Redesigning a nanobody against a Facklamia single-strand binding protein

The target is a single-strand binding protein family protein from Facklamia, possibly one domain of it.

Target sequence: MSEKFQYKGQVSYQKIIKASDPTLVLFKLKLIDHPLNPTNLIGKEFTALIARKALTFMFEVIIGDYILIYGHFNAKNQFITEKYLIEKRMPRSYEKIIKQLPPHKNL

Starting nanobody, numbered sequentially along the chain: EVQLVESGGGLVQPGGSLRLSCTASGMISNIFNMGWYRQAPGNQRELAATITKGGRTYYADSVKGRFTISRDKNTVYLQMNSLKPEDTAVYYCHLIDDTGSSQLAEYWGQGTQVTVSS

Folding the sequences together gives this model.
């Protein structure tokens, strides 16, 4: 069984990097000062992927949100997100949500 | 929904001990993390201790060696020893439940007051 990890951070970036089979989102967290985070990674950007329910993630999570993530590292040492929790939400705006979606031509 | 009921708070002298307990009830699927946050007047809420579903424990530096978190099924305990005036706060039970989706669910208790004063 792969080892599982939890991290907490503020979302600084997210982008759909694969549109299908499956949809894949890359996102980044600036890790906050919290006991769940390794001390040497606090304040640094942590890169993660999510494939399961990736479009739901893009709709529910915006840049500036504070989230907890849970998952594992794959063989390429990329973090694969299995679960997430939005702990502190930035004010939602329709324009912010739309800017995070791919352009229409990307279909 | 999930309900969290804290007990065990109170007034204690410096150097004393208290044991907090919190029982989760309702539509709990699979407890993911369970623990305690605390908030003193005028301060931000901060983690005191948490225990994950795998049994791993995490503590704020300010309480390490003095506080011990443990869990028995849907009940989490915080044993607080060698209490200091700086530990005075409202202590909130915190639960993260895994509902089977990618998005976890978070719940908070009403809080229990801990006051450490001579």

All structures and binding changes here come from a structure prediction model, with nothing measured in the lab.

Problem: With the starting nanobody as the reference, what do S102L and L104W in CDR3 do?

Solution: They are predicted to destabilize the complex severely. The binder's Ser102 and Leu104 both form backbone-to-backbone hydrogen bonds with target Tyr84, and Leu104 rests against target Lys83, Tyr84 and Leu85. The mutant cannot be placed reliably, so its contacts are unknown, but larger side chains may crowd this close pairing of backbones.

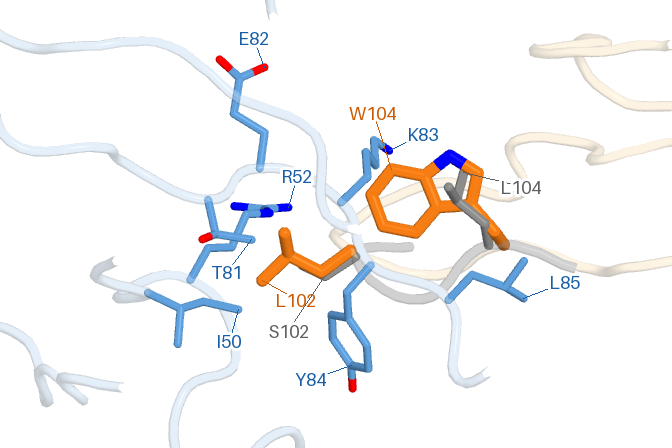
L104W and S102L overlaid on the reference pose, with old side chains in gray, new ones in orange and target residues, including Lys83, Tyr84 and Leu85, in blue. These views use one predicted model apiece and draw its polar contacts as dashes; the discussion ignores those that don't recur across predictions.

Problem: How does the nanobody respond to N33L in CDR1 with D98G in CDR3?

Solution: Predicted affinity decreases sharply. In the reference, binder Asn33 hydrogen bonds to target Gln6, and binder Asp98 forms a salt bridge with target Lys83. Leucine has no polar side-chain group and glycine no charge, so either substitution could explain why the model finds no convincing arrangement.

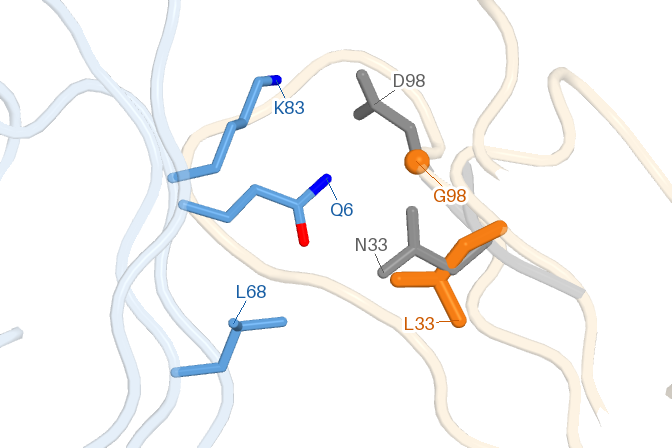
N33L and D98G on the reference pose, with target Gln6, Leu68 and Lys83.

Problem: What about two aromatic substitutions, N33F and Q103W?

Solution: The predicted effect is strongly negative, and the binding mode becomes uncertain. Phenylalanine cannot reproduce the hydrogen bond from binder Asn33 to target Gln6. Tryptophan also brings a bulky ring where binder Gln103 lies against target Tyr84, so both lost polarity and crowding are possible causes.

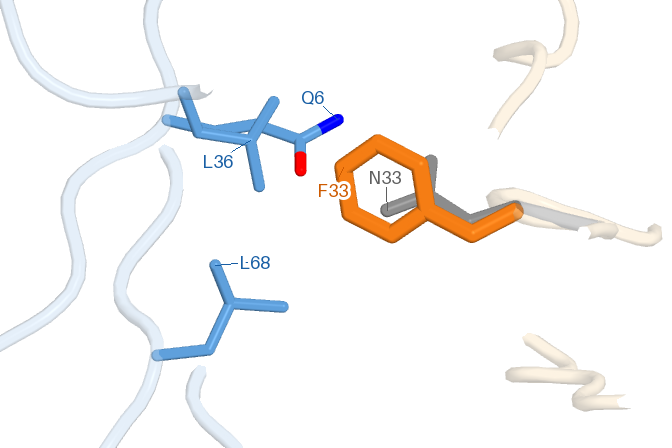
N33F on the reference pose, near target Gln6, Leu36 and Leu68.

Problem: What happens when CDR2 takes T52S and Y58W?

Solution: This mutant is predicted to impair binding greatly. Binder Thr52 only grazes target Gln6, whereas binder Tyr58 sits against target Pro35 and Leu36. A poor fit of the larger tryptophan is plausible, though there is no dependable mutant structure to show it and the serine may contribute.

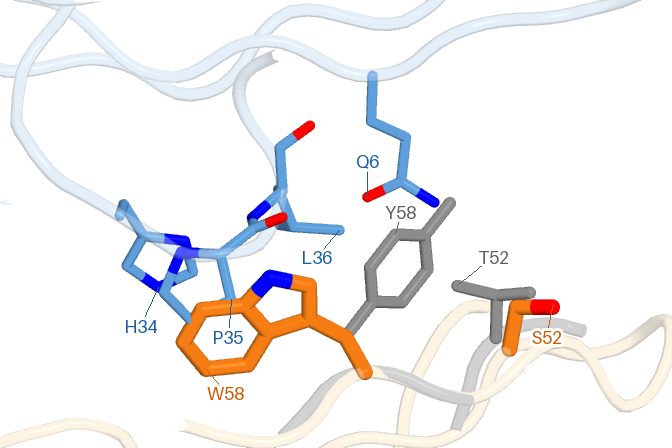
Y58W and T52S on the reference pose, with target Gln6, His34, Pro35 and Leu36.

Problem: How do D98Y and G100P fare together?

Solution: Predicted affinity falls steeply, and no clear binding geometry emerges. Tyrosine lacks the negative charge that pairs binder Asp98 with target Lys83. Binder Gly100 hardly meets that lysine, but exchanging flexible glycine for rigid proline could reshape CDR3.

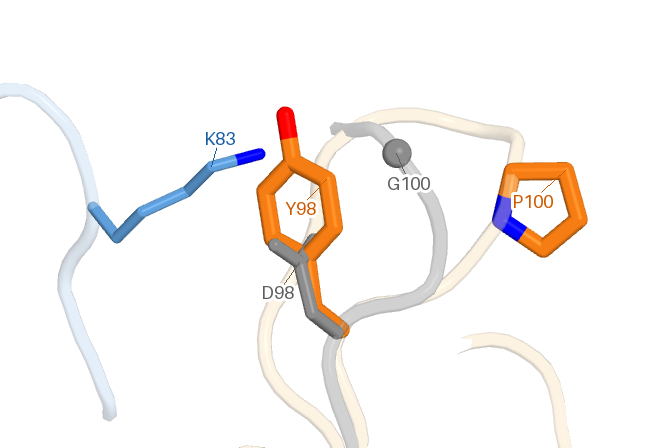
D98Y and G100P on the reference pose, beside target Lys83.

Problem: What follows from Y59V with Q103H?

Solution: The pair is predicted to destabilize the complex markedly. Binder Tyr59 makes only a glancing contact with target Pro35, and binder Gln103 leans on target Tyr84. These modest contacts do not explain so large a loss, and the mutant's placement is too uncertain to help.

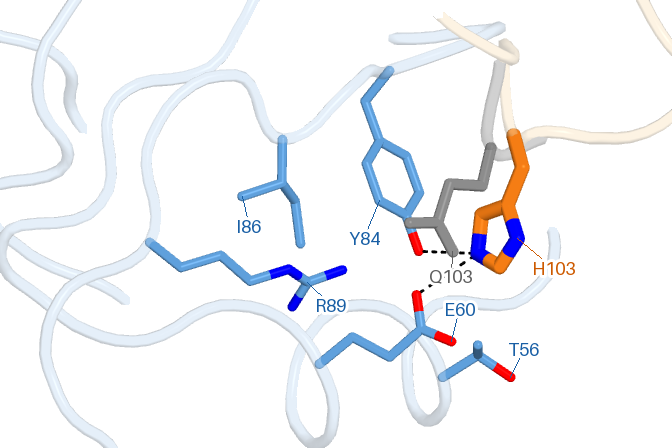
Q103H with target Glu60, Tyr84, Ile86 and Arg89.

Problem: What is the effect of F32W and G100E?

Solution: The predicted effect is heavily negative. Binder Phe32 lies against target Gln6 and Tyr70, a spot that may not accommodate tryptophan. Glutamate at binder position 100 might seem a good partner for nearby target Lys83, but the model offers no trustworthy complex in which to look for that pairing.

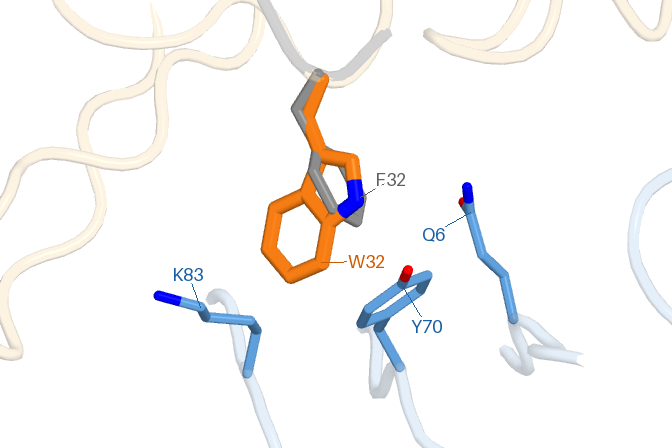
F32W on the reference pose, with target Gln6, Tyr70 and Lys83.

Problem: How does N33L behave alongside L104V?

Solution: The mutant is predicted to impair binding severely, and its position on the target is unresolved. Leucine again removes the binder amide that bonds to target Gln6. Valine is shorter than binder Leu104 and branches nearer the backbone, so it may cover target Lys83 to Leu85 less well.

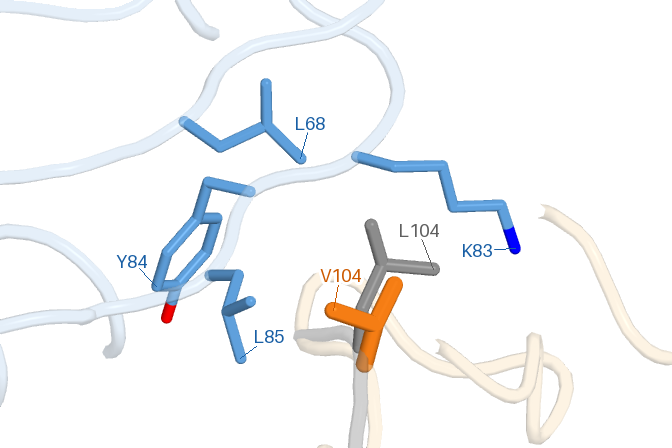
L104V on the reference pose, with target Leu68, Lys83, Tyr84 and Leu85.

Problem: What if F32Y and L104S each introduce a hydroxyl?

Solution: Predicted affinity decreases greatly, leaving no reliable structure. Serine gives up most of the nonpolar surface that binder Leu104 presents to target Lys83, Tyr84 and Leu85. Tyrosine retains the ring of binder Phe32, but its hydroxyl may lack room or a partner near target Gln6 and Tyr70.

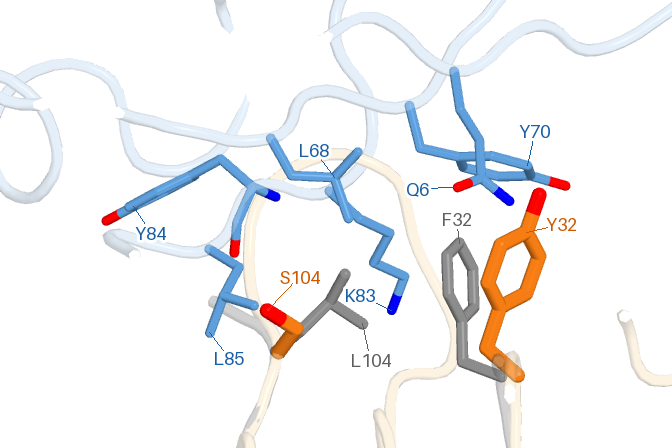
F32Y and L104S on the reference pose, with target Gln6, Tyr70 and Lys83 to Leu85.

Problem: What do K53R in CDR2 and E106Q in CDR3 do?

Solution: They are predicted to improve binding, and this mutant becomes the reference. Binder Glu106 rests on target Leu85 but sits close to another negative charge, target Glu87. Glutamine keeps the leucine contact, drops the charge and hydrogen bonds to the backbone of Glu87. Meanwhile, binder Arg53 hydrogen bonds to target Tyr70, which the lysine only brushes. Relief of repulsion and the new bonds could all help, and the two substitutions cannot be credited separately.

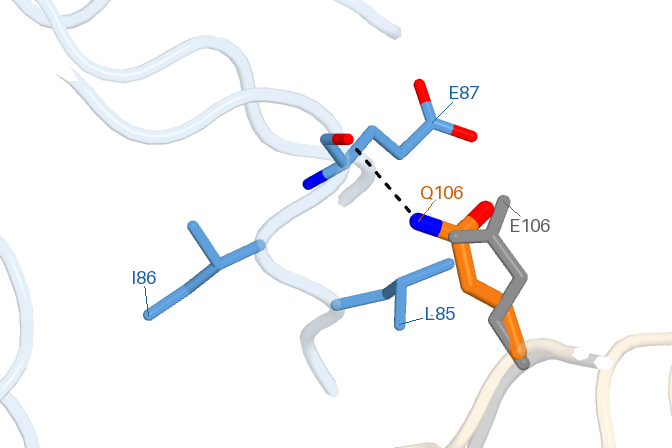
E106Q with target Leu85, Ile86 and Glu87.

Problem: On this new reference, what comes of Y58W with D98Y?

Solution: The predicted effect is strongly negative, with no credible placement of the nanobody. The mutant enlarges the binder ring facing target Pro35 and Leu36 and removes the charge facing target Lys83. Both substitutions appear in earlier unfavorable pairs, though neither is tested alone.

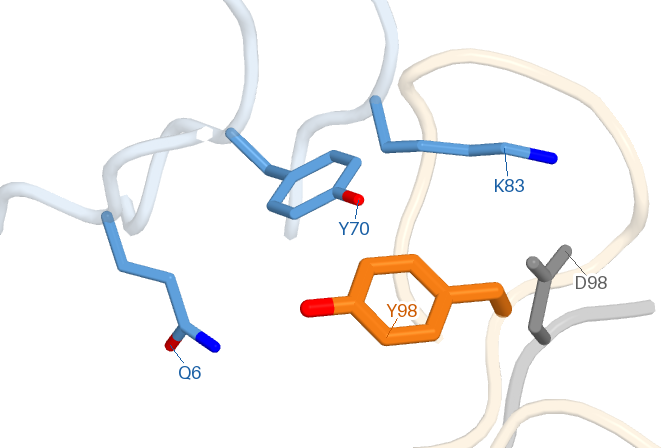
D98Y on the reference pose, with target Gln6, Tyr70 and Lys83.

Problem: How does CDR3 respond to L104P and Q106D?

Solution: These substitutions are predicted to destabilize the complex greatly. Proline has no backbone amide hydrogen, which could disrupt the pairing of binder position 104 with target Tyr84. Aspartate returns a negative charge to the position nearest target Glu87. Both explanations are inferences from the reference, since the mutant's geometry is uncertain.

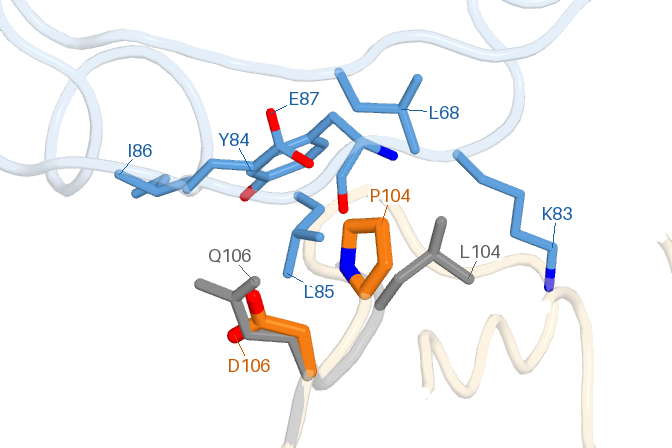
L104P and Q106D on the reference pose, along target Lys83 to Glu87.

Problem: What happens with R53N and G100A?

Solution: Predicted affinity decreases. The short Asn53 of the binder has no consistent target contact, so the hydrogen bond to target Tyr70 disappears, and binder Ser102 stops nestling against target Tyr84. The backbone of binder Ala100 gains a hydrogen bond to target Arg52, and binder Gln103 gains one to target Glu60, but these apparently do not compensate.

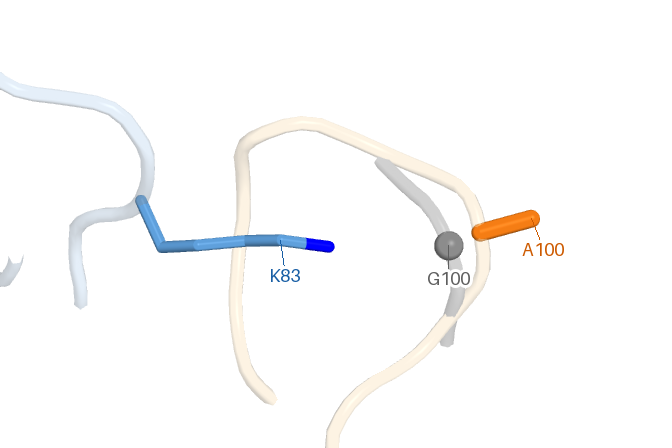
G100A beside target Lys83.

Problem: What do G54D and Q103R bring?

Solution: Predicted affinity increases greatly, and both join K53R and E106Q in the reference. Where binder Gln103 lies only against target Tyr84, the longer arginine also reaches target Ile86 and Glu60, forming a salt bridge with the glutamate. That gain seems to outweigh having the positive target Arg89 nearby. Binder position 54 has no persistent target contact as either glycine or aspartate. The contacts therefore suggest a role for the arginine, but an indirect contribution from Asp54 cannot be excluded.

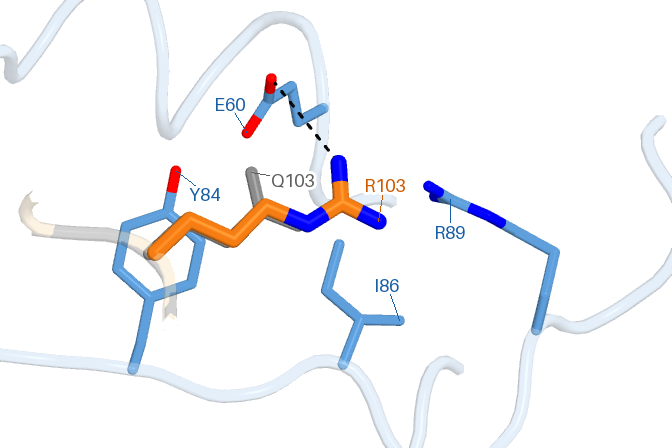
Q103R with target Glu60, Tyr84, Ile86 and Arg89.

Problem: How does the updated reference take F32Y and L104F?

Solution: The mutant is predicted to impair binding sharply, and the model cannot settle on a complex. Phenylalanine is hydrophobic like binder Leu104, but its flat ring may fit poorly against target Lys83 to Leu85. The added hydroxyl at binder position 32, near target Gln6 and Tyr70, could equally be responsible.

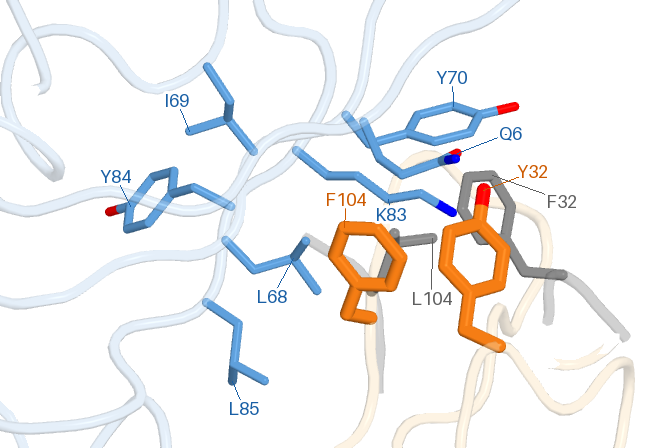
L104F and F32Y with target Gln6, Tyr70 and Lys83 to Leu85.

Problem: What is the result of R53V with Q106W?

Solution: The predicted effect is large and negative. Binder Trp106 lies against target Leu85 and Glu87 but loses glutamine's hydrogen bond to the Glu87 backbone. Binder Leu104 also loses its packing against target Tyr84, while binder Ser102 picks up a contact with target Lys53, suggesting that CDR3 shifts. Binder Arg53 only skims target Tyr70 in the current reference, as does valine, so little visibly changes there.

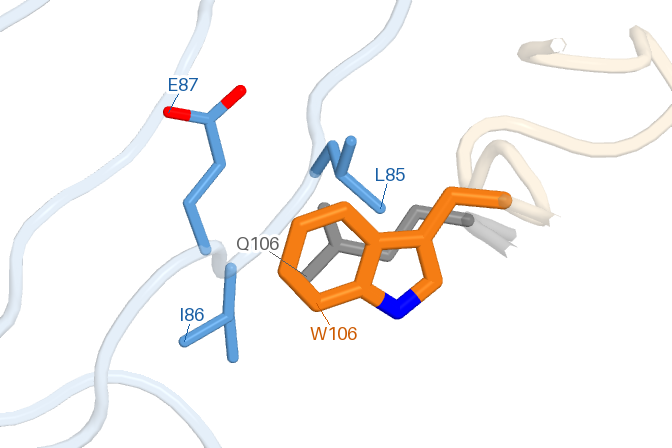
Q106W with target Leu85, Ile86 and Glu87.

Problem: What about a pair of tyrosines, F32Y and R103Y?

Solution: They are predicted to destabilize the complex severely, and no dependable pose results. Tyrosine cannot replace the salt bridge from binder Arg103 to target Glu60. F32Y again alters the ring facing target Gln6 and Tyr70, and although every mutant carrying it fares poorly, each has a second substitution.

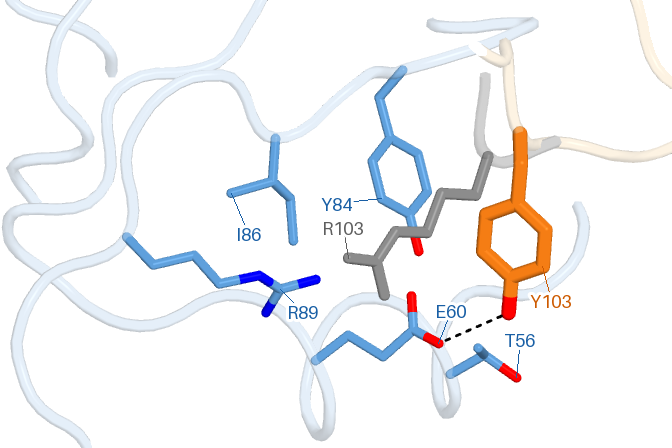
R103Y with target Glu60, Tyr84, Ile86 and Arg89.

Problem: How do F32L and G100W affect the complex?

Solution: They are predicted to impair binding. Binder Leu32 still meets target Gln6 and Tyr70, while binder Trp100 only grazes target Arg52 and Lys83. Elsewhere, binder Arg53 hydrogen bonds to target Tyr70, and the backbone of binder Thr99 to target Lys83. However, binder Ile96, Ser102 and Arg103 lose close packing with target Leu85, Tyr84 and Glu60, respectively. A looser CDR3 may cost more than the new bonds return.

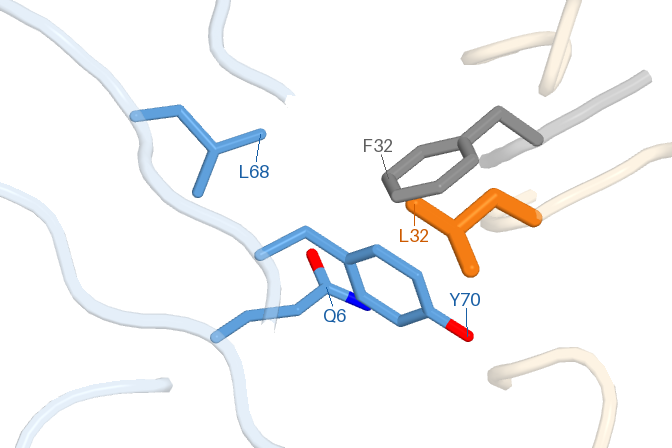
F32L with target Gln6, Leu68 and Tyr70.

The best design overall carries K53R, G54D, Q103R and E106Q, and its predicted binding is far better than that of the starting nanobody.

Final sequence: EVQLVESGGGLVQPGGSLRLSCTASGMISNIFNMGWYRQAPGNQRELAATITRDGRTYYADSVKGRFTISRDKNTVYLQMNSLKPEDTAVYYCHLIDDTGSSRLAQYWGQGTQVTVSS

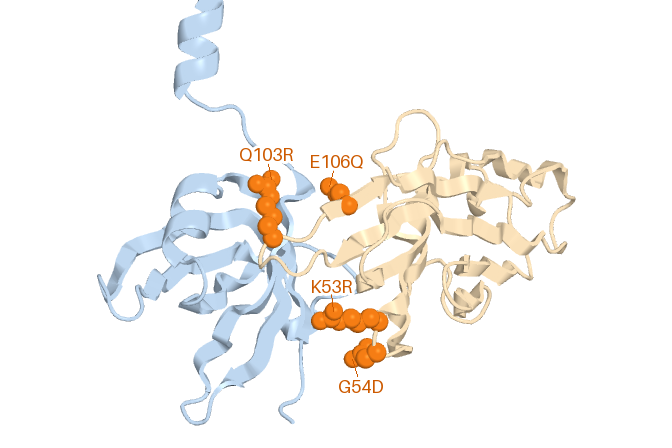
The final complex, with the target in pale blue, the binder in pale orange and side chains that differ from the start as orange spheres.

The predictions favor a binder whose CDR3 runs closely along target Lys83 to Glu87. Binder Ser102 and Leu104 pair with the backbone of target Tyr84, binder Ser101 makes a backbone hydrogen bond to target Lys83, and the aliphatic Ile96 and Leu104 of the binder cover target Leu85. Around this core, the favored side chains match the local charge: an acid at binder position 98 for target Lys83, a long positive arginine at 103 for target Glu60, and a neutral amide at 106 beside target Glu87.

Outside CDR3, the favored design keeps Phe32 against target Gln6 and Tyr70, and a polar Asn33 bonded to that glutamine. Binder Tyr37 hydrogen bonds to target Lys8 and His34, while binder Leu47 and Tyr58 supply nonpolar surface for target His34 to Leu36. In the final model, binder Arg56 also forms a salt bridge with target Glu3 and a hydrogen bond to the backbone of target Lys4.

The predictions argue against hydrophobic replacements at binder position 33, loss of the charge at 98, aromatic rings at 103, an acid or tryptophan at 106, and the replacements tried for Phe32, Tyr58, Gly100 and Leu104. Because every mutant carries two substitutions, each of these preferences remains an inference.